Mutating a nanobody against bacterial dihydrofolate reductase

The target is a bacterial dihydrofolate reductase, an enzyme of folate metabolism, and the binder is a 117-residue nanobody. All structures and outcomes here are computer predictions, not measurements, and real binding may differ.

Target sequence: MTQPRITLIAAVSENGVIGRDLDMPWKLSTDLKRFKALTMGKPMIMGRKTFESIGKPLPGRETIVLTRDGAFSAEGVHVAHTWEEAVAKGEELAGKAGADAVAVAGGAEIYALALPHVQTLFLTQVHTALEGDAVFPSFDRSQFREVKREDHPQGPDDEHPFTFIDLERRR

Starting nanobody: QVQLQESGGGLVQAGGSLRLSCAASGSISIFNILGWYRQAPGKQRELVAVIIGERIKYADSVKGRFTISRDNAKNTVYLQMDSLRPEDTAVYYCNARRPLDPDEDYWGQGTQVTVSS

A model of the two together, with the target as the first chain:
């Protein structure tokens, strides 16, 4: 089995607010379906707050919670205390599942740890400015090439228009 | 699976009040997001009020007039609507969902609210 890629999936407003945790003030059903499609069958790395907001592991995807809290445990998850530990567990689980990637699902602190290591960013640019506490970390976009862009007008189950933007790390 | 049924809609004069109820066929305590949406004829469905975990958010157009609440023991979500305006006329929908899981996203059939001037 070749080493799996590390991918990152995030929805980000025009003013940088991340939209997939407890502070999500919008509903983009089309984006949630894409999130499921991009993550199904793959191990997922997420922060403790992100996991607590969903309350249980997502079906069909192994969950790795990356936290510095040495006492944290939860039913049905793998706990890691460093980025390196989380990646090692993710690679192990991907090998067992036959998955080609390990997905990173936020929040902001986990995104910041992951960004130097990510090969593919699956971004959803939400075309509105929104209030929120969690902001996507700055990163050097010149290290990535835009490989796909897909504009979506506001659909019947989407509260805002948005664009899917796929970025691949340059070699 | 959870089924949601709204009730309490009807015709009311401007300035009046209505209380909407959304009864769930199962426990609502497992949903981190509970909300009310509305759709006026010819318009997109829009958020009215939402409970997200321990936080509550309201659309600007209803802030100060509407109050969302939940009763986990009765598996019911409420929307108290005061100082109603003709612009509040719409079908109101109850929604229950879990973050990041599109398969845990449930909607009611809707209840009509009509506010006459």
């Amino acid at each position: 089995m070749t080493q799996p890629r590390i991918t990152l999936i995030a929805a980000v407003s025009e003013n940088g607010v991340i939209g997939r945790d407890l502070d999500m003030p919008w509903k983009l059903s089309t984006d949630l379906k894409r999130f499921k499609a991009l993550t199904m069958g793959k191990p997922m790395i997420m922060g403790r707050k992100t996991f607590e907001s969903i309350g249980k592991p997502l079906p069909g995807r192994e969950t790795i919670v990356l936290t510095r809290d040495g006492a944290f445990s939860a039913e049905g998850v793998h706990v890691a205390h460093t980025w390196e530990e989380a990646v090692a567990k993710g690679e192990e689980l991907a090998g067992k599942a036959g998955a080609d990637a390990v997905a990173v699902a936020g929040g902001a602190e986990i995104y910041a740890l992951a960004l130097p290591h990510v090969q593919t960013l699956f971004l959803t640019q939400v075309h509105t400015a929104l209030e929120g506490d969690a902001v996507f970390p700055s990163f050097d976009r010149s290290q990535f090439r835009e490989v796909k862009r897909e504009d979506h007008p506001q659909g019947p189950d989407d509260e805002h228009p948005f664009t899917f933007i796929d970025l691949e790390r340059r070699r | 699976q959870v089924q949601l049924q709204e009730s309490g809609g009807g015709l009311v004069q401007a300035g009046g009040s209505l209380r909407l109820s959304c009864a769930a066929s199962g426990s609502i305590s497992i949903f981190n997001i509970l909300g009310w949406y509305r759709q006026a004829p010819g318009k997109q469905r829009e958020l009215v009020a939402v409970i997200i975990g321990e936080r509550i958010k309201y659309a600007d157009s209803v802030k100060g007039r509407f109050t969302i609440s939940r009763d986990n023991a009765k598996n019911t979500v409420y929307l108290q609507m005061d100082s109603l305006r003709p612009e509040d006329t719409a079908v109101y929908y109850c929604n229950a969902r879990r973050p990041l899981d599109p398969d845990e996203d449930y909607w009611g059939q809707g209840t009509q609210v009509t506010v006459s001037s």

Numbering runs sequentially along each chain, not by an antibody scheme. The starting design leans mainly on its CDR3 loop, where Pro99, Leu100 and Pro102 cover a patch that includes the target's Leu32, Phe35, Ile54 and Leu58. Binder Asp103 and Asp105 form salt bridges with target Lys36 and Lys27, respectively. CDR1 reaches target Ser53, and CDR2 lies by target Leu22 and Pro25. From the framework, Tyr37 hydrogen-bonds to target Glu159 and Arg45 pairs with target Asp157.

1. What does F31Y+K57M do, given that Phe31 in CDR1 has no steady contact and Lys57 in CDR2 rests on target Pro25? Result: The candidate ranks higher and becomes the running best. Tyr31 also lacks a steady contact, while Met57 stays on Pro25. Uncharged methionine may suit the proline ring better, but neither mutation is tested alone.

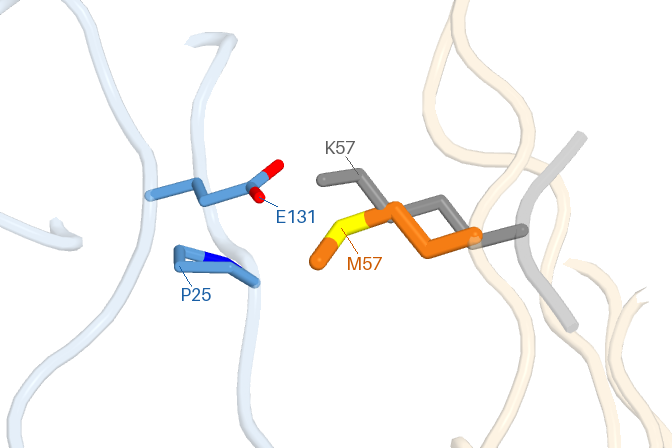
K57M beside target Pro25 and Glu131, with the old side chain gray, the new one orange and target residues blue. The close-ups each come from a single predicted structure, whose polar contacts are dashed; the discussion ignores those that don't recur across predictions.

2. In CDR3, Arg97 lies against target Lys27, and Pro99 against target Ser53 and Ile54. How does R97L+P99G fare? Result: It ranks far lower, and no reliable binding pose emerges. Losing a long charged side chain and a rigid proline together may unsettle the loop.

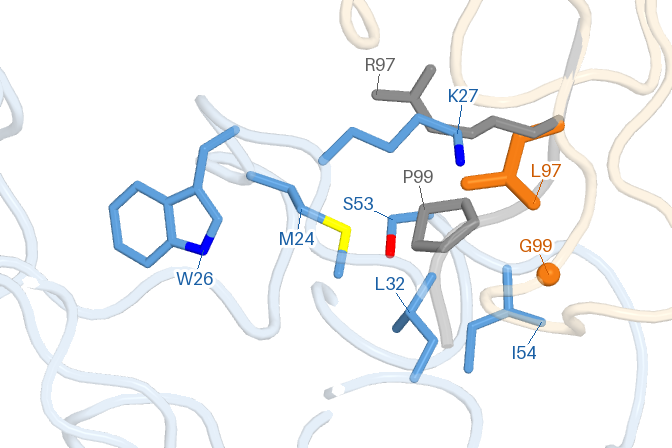
R97L+P99G overlaid on the earlier design's pose, near target Lys27, Ser53 and Ile54.

3. What follows from N32V in CDR1, where Asn32 touches target Ser53? Result: The mutation is predicted to be damaging. Val32 only grazes target Leu22 and Ser53, so a branched, nonpolar side chain may fit this polar spot less well.

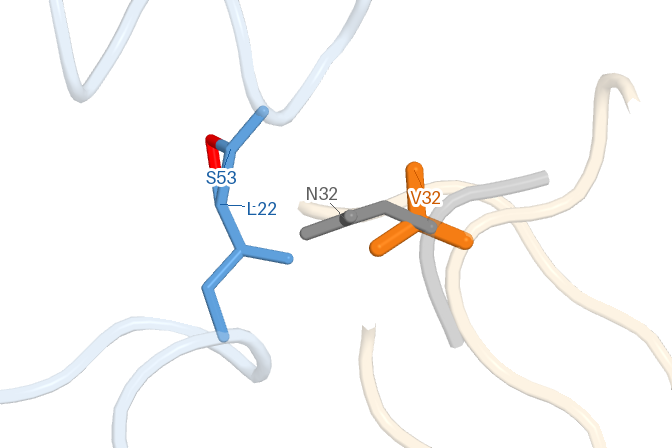
N32V with target Leu22 and Ser53.

4. How does P99Y affect the CDR3 position that sits on target Ser53 and Ile54? Result: The candidate ranks lower. Tyr99 hydrogen-bonds to the backbone of target Asp21 and touches Asp21, Leu22 and Ser53, but leaves Ile54. Binder Asn32 moves from Ser53 to Leu22. Proline's compact shape and backbone restraint probably matter more than the added contacts.

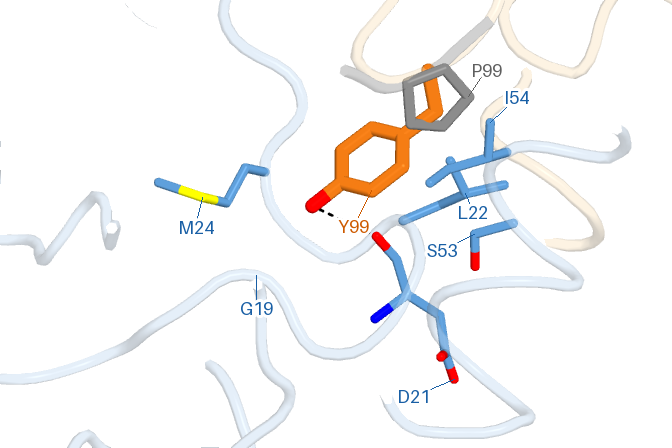
P99Y among target Asp21, Leu22, Ser53 and Ile54.

5. Binder Arg97 lies against target Lys27, another positive residue. What happens when R97E reverses its charge? Result: The mutation is predicted to be severely damaging, leaving no dependable pose. Charge matching alone would suggest the opposite. Arginine may provide needed packing or help shape a CDR3 already rich in acidic residues.

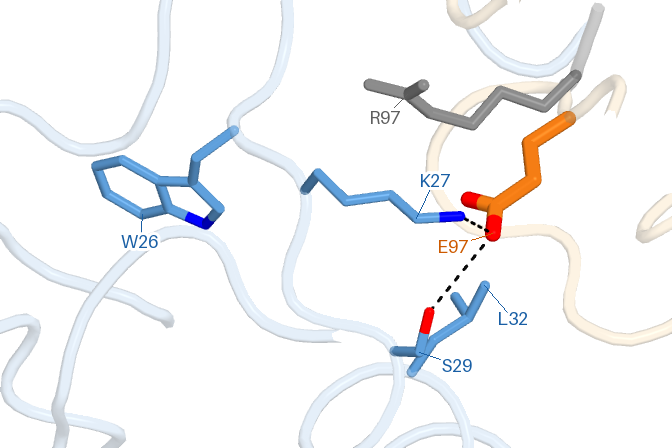
R97E near target Trp26, Lys27 and Leu32.

6. What about I52F+R97E, which changes the CDR2 isoleucine now on target Pro25 along with the arginine on target Lys27? Result: This candidate ranks far lower and cannot be placed with confidence. R97E does as much alone, so little can be learned about Phe52.

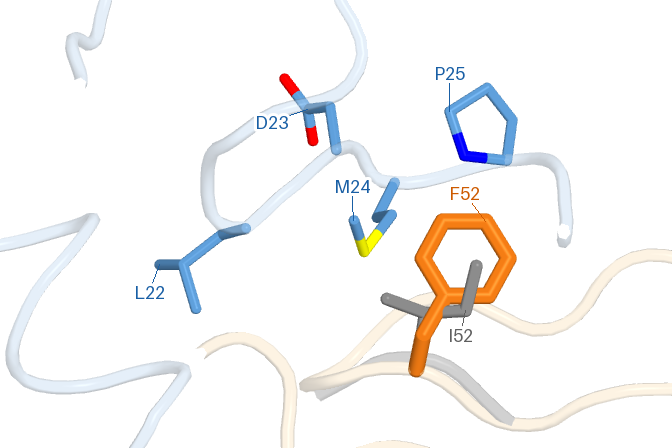
I52F overlaid on the earlier design's pose, beside target Leu22, Asp23, Met24 and Pro25.

7. Ile30 in CDR1 has no steady contact with the target. What is the effect of I30S? Result: The mutation is predicted to be tolerated, ranking about level, and is not kept. Ser30 makes no lasting contact either.

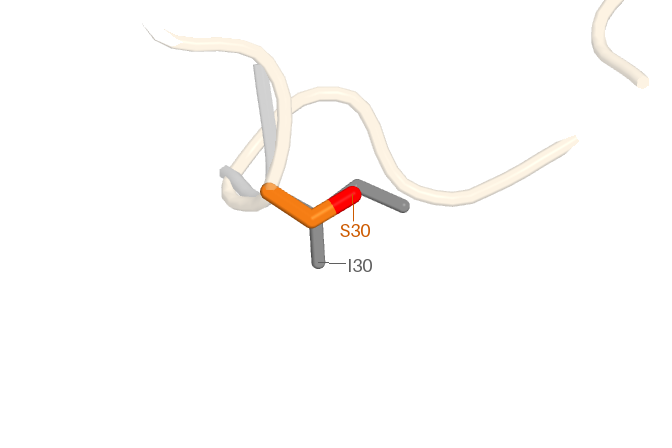
I30S, with no target residue close enough to draw.

8. Arg55 in CDR2 now forms a salt bridge with target Asp23. Arg98 in CDR3 hydrogen-bonds to the backbone of target Ile54 and lies against the like-charged Lys56. How does R55V+R98Y compare? Result: It ranks much lower, with no trustworthy pose. Valine cannot make the salt bridge and tyrosine may not replace the hydrogen bond, but their effects cannot be separated.

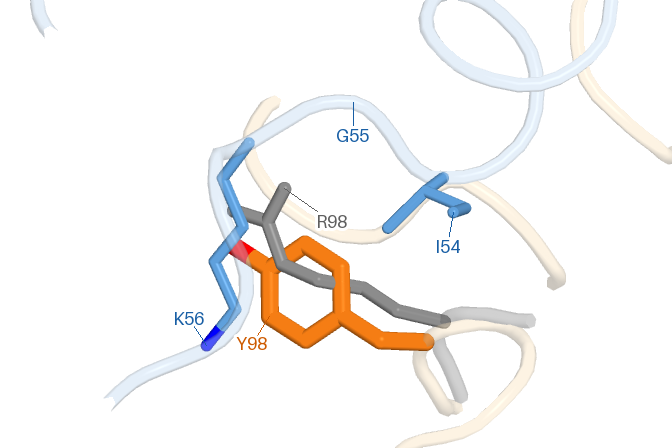
R98Y beside target Ile54, Gly55 and Lys56.

9. What does N32T+D101E bring, where Asn32 touches target Ser53 and CDR3's Asp101 touches target Leu58? Result: The pair is predicted to be strongly damaging. Thr32 hydrogen-bonds to the Ser53 backbone, and Glu101 forms salt bridges with target Lys36 and Arg61. However, binder Tyr37, Arg45 and Trp107 lose their contacts with target Glu159, Asp157 and Lys27. The local gains seem to come at the framework's expense.

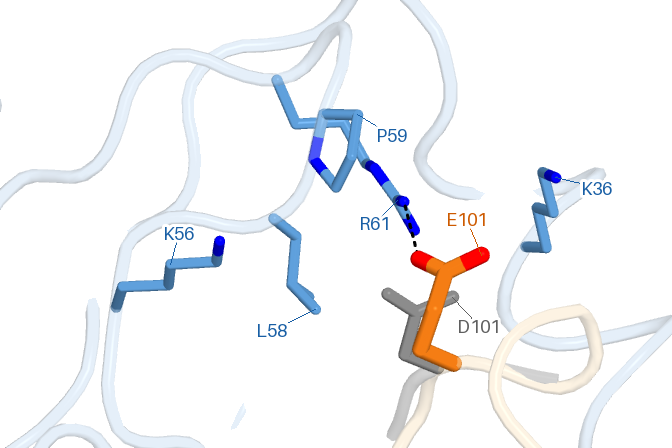
D101E with target Lys36, Leu58 and Arg61.

10. Leu100 in CDR3 nestles against target Phe35 and Ile54. How does L100Y perform there? Result: The candidate ranks lower. Tyr100 keeps both contacts, reaches target Thr50 and Leu58, and hydrogen-bonds to target Asp21 and the Arg20 backbone. Yet binder Pro99 loses Ile54 and Asn32 loses Ser53, suggesting that the larger ring displaces its neighbors.

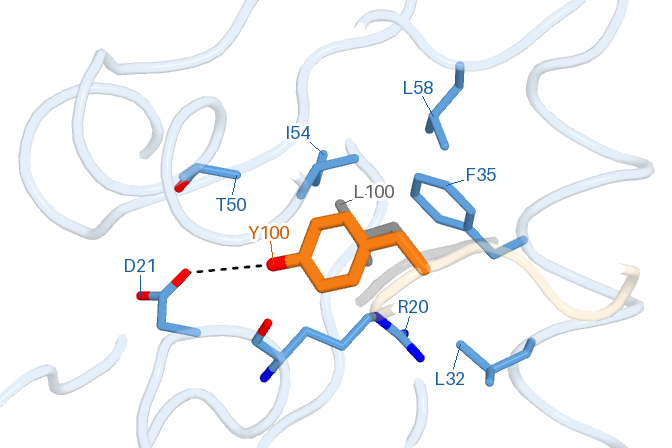
L100Y among target Arg20, Asp21, Phe35, Ile54 and Leu58.

11. What comes of I33F+P99R, when Ile33 in CDR1 only brushes target Met24 and Pro99 rests on target Ser53 and Ile54? Result: A much lower rank follows, without a credible pose. Either larger side chain could be responsible, though the outcome fits the earlier signs that position 99 prefers proline.

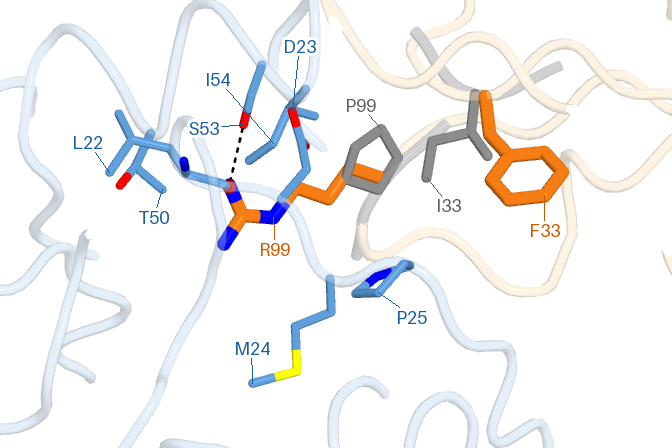
I33F+P99R near target Met24, Ser53 and Ile54.

12. Binder Arg98 bonds to the backbone of target Ile54 while sitting close to positive Lys56. What does R98E change? Result: The charge reversal is predicted to be damaging. The pose shifts, and Glu98 makes only glancing contact with target Asp21 and Lys56. Binder Asn32 and Pro99 both leave target Ser53. Losing the backbone hydrogen bond may outweigh any relief from repulsion.

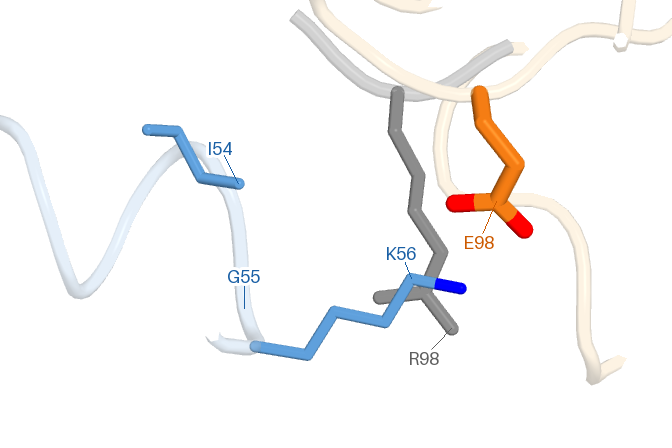
R98E beside target Ile54, Gly55 and Lys56.

13. How does I52L+R98Y do, replacing the isoleucine on target Pro25 and the arginine at target Ile54 and Lys56? Result: It ranks lower. Leu52 lies on target Leu22 instead, and Tyr98 touches Lys56 without bonding to Ile54. That missing bond is again a plausible cause, although Leu52 may contribute.

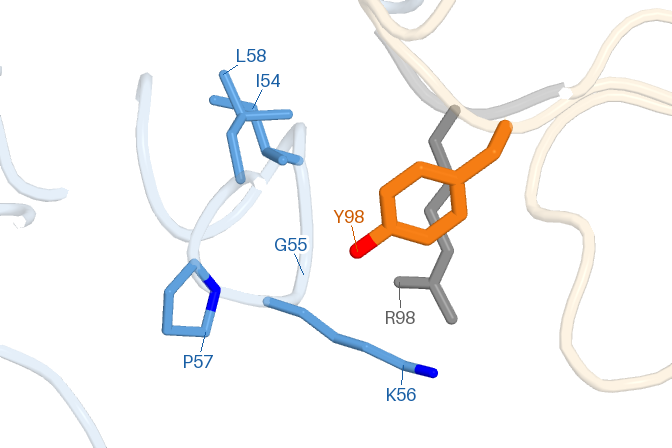
R98Y near target Ile54, Lys56 and Leu58.

14. And I52D+R98H, at the same two positions facing target Pro25, Ile54 and Lys56? Result: The pair is predicted to be advantageous and becomes the running best. Asp52 forms a salt bridge with target Arg20. His98 keeps the Ile54 backbone bond and rests on that residue, without a like charge beside Lys56. Binder Tyr31 now reaches target Ile54 and Gly55, and Arg45 reaches target Pro156, though Asn32 and Pro99 leave Ser53. Both mutations look chemically suitable, but neither can take sole credit.

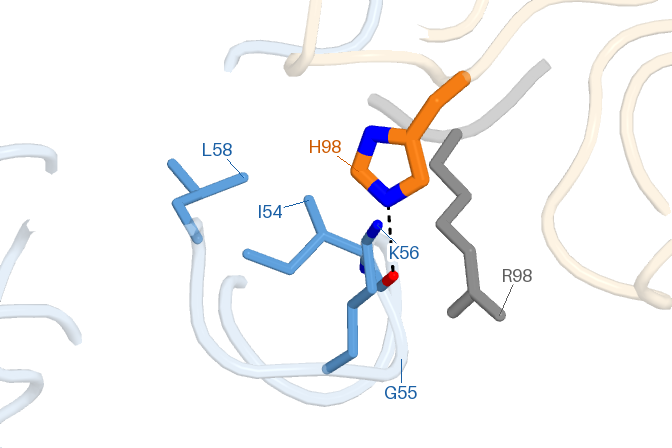
R98H with target Ile54, Gly55, Lys56 and Leu58.

15. Tyr31 lies on target Ile54 and Gly55, and His98 bonds to Ile54. What happens when Y31F+H98R restores their starting residues? Result: The candidate ranks far lower. Phe31 has no steady contact. Arg98 keeps the backbone bond but again crowds target Lys56, which loses a salt bridge it had with binder Asp101. Asp52 is still present, so it appears insufficient without Tyr31, His98 or both.

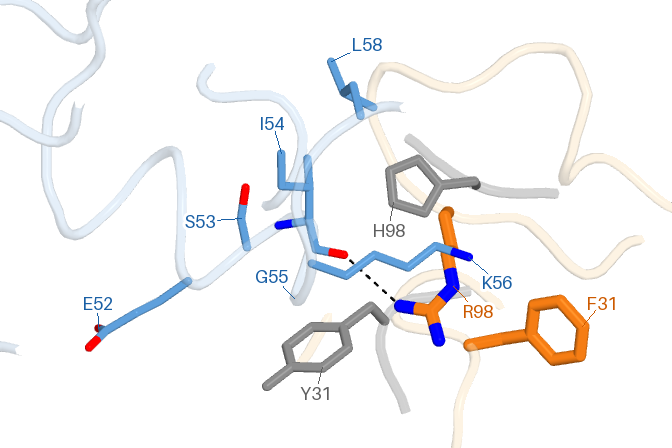
Y31F+H98R near target Ser53, Ile54, Gly55 and Lys56.

16. Ile30 still has no steady target contact. How does I30S fare in the current running best? Result: Here it ranks higher and is carried forward. Ser30 stays off the target, while neighboring Tyr31 gains contact with target Lys56 and binder Asp101 loses its salt bridge to that lysine. The contacts do not clearly explain the gain, though serine may help CDR1 settle.

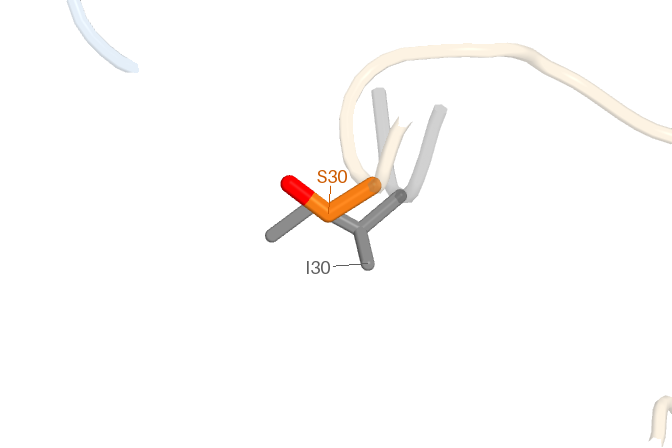
I30S, with no target residue within drawing range.

17. In CDR2, Asp52 pairs with target Arg20, and both Asp52 and Met57 touch target Pro25. What does D52I+M57K do? Result: Returning to these starting residues is predicted to be highly damaging. Ile52 keeps Pro25 but cannot form the salt bridge, and Lys57 just skims target Met24. Binder Tyr31 also loses target Ile54, Gly55 and Lys56, suggesting that this CDR2 pair helps position CDR1.

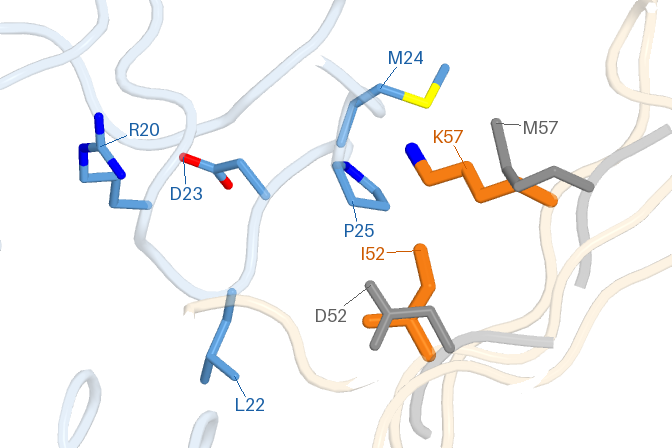
D52I+M57K near target Arg20, Met24 and Pro25.

The best design overall is candidate 16, carrying I30S+F31Y+I52D+K57M+R98H. It ranks far higher than the start, and its interface is predicted with moderate confidence.

Final nanobody: QVQLQESGGGLVQAGGSLRLSCAASGSISSYNILGWYRQAPGKQRELVAVIDGERIMYADSVKGRFTISRDNAKNTVYLQMDSLRPEDTAVYYCNARHPLDPDEDYWGQGTQVTVSS

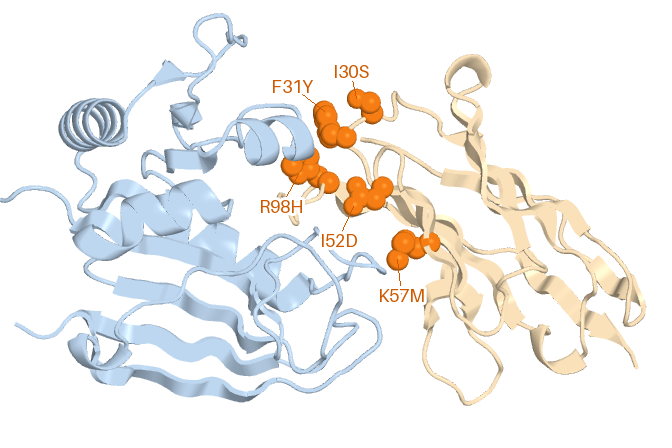
The final complex, with the target pale blue, the binder pale orange and side chains that differ from the start as orange spheres.

What does this target want from a binder? The predictions favor a compact, nonpolar CDR3 center: Pro99 against target Arg20 and Ile54, Leu100 on target Phe35, Ile54 and Leu58, and Pro102 on target Leu32, Lys33 and Lys36. Around it, acidic Asp103, Glu104 and Asp105 meet target Lys36, Lys56 and Lys27, respectively. Position 97 favors arginine despite the nearby target Lys27, while position 98 appears to need a hydrogen-bond donor for the target's Ile54 backbone, with histidine in the best combination.

Outside CDR3, the favored set is a small polar residue at 30, tyrosine at 31 over target residues 54 to 56, aspartate at 52 for target Arg20, and methionine at 57 on target Pro25. The predictions argue against bulky side chains at 99 or 100, glutamate at 97 or 98, valine at 32, and new contacts that cost the framework those made by Tyr37, Arg45 and Trp107.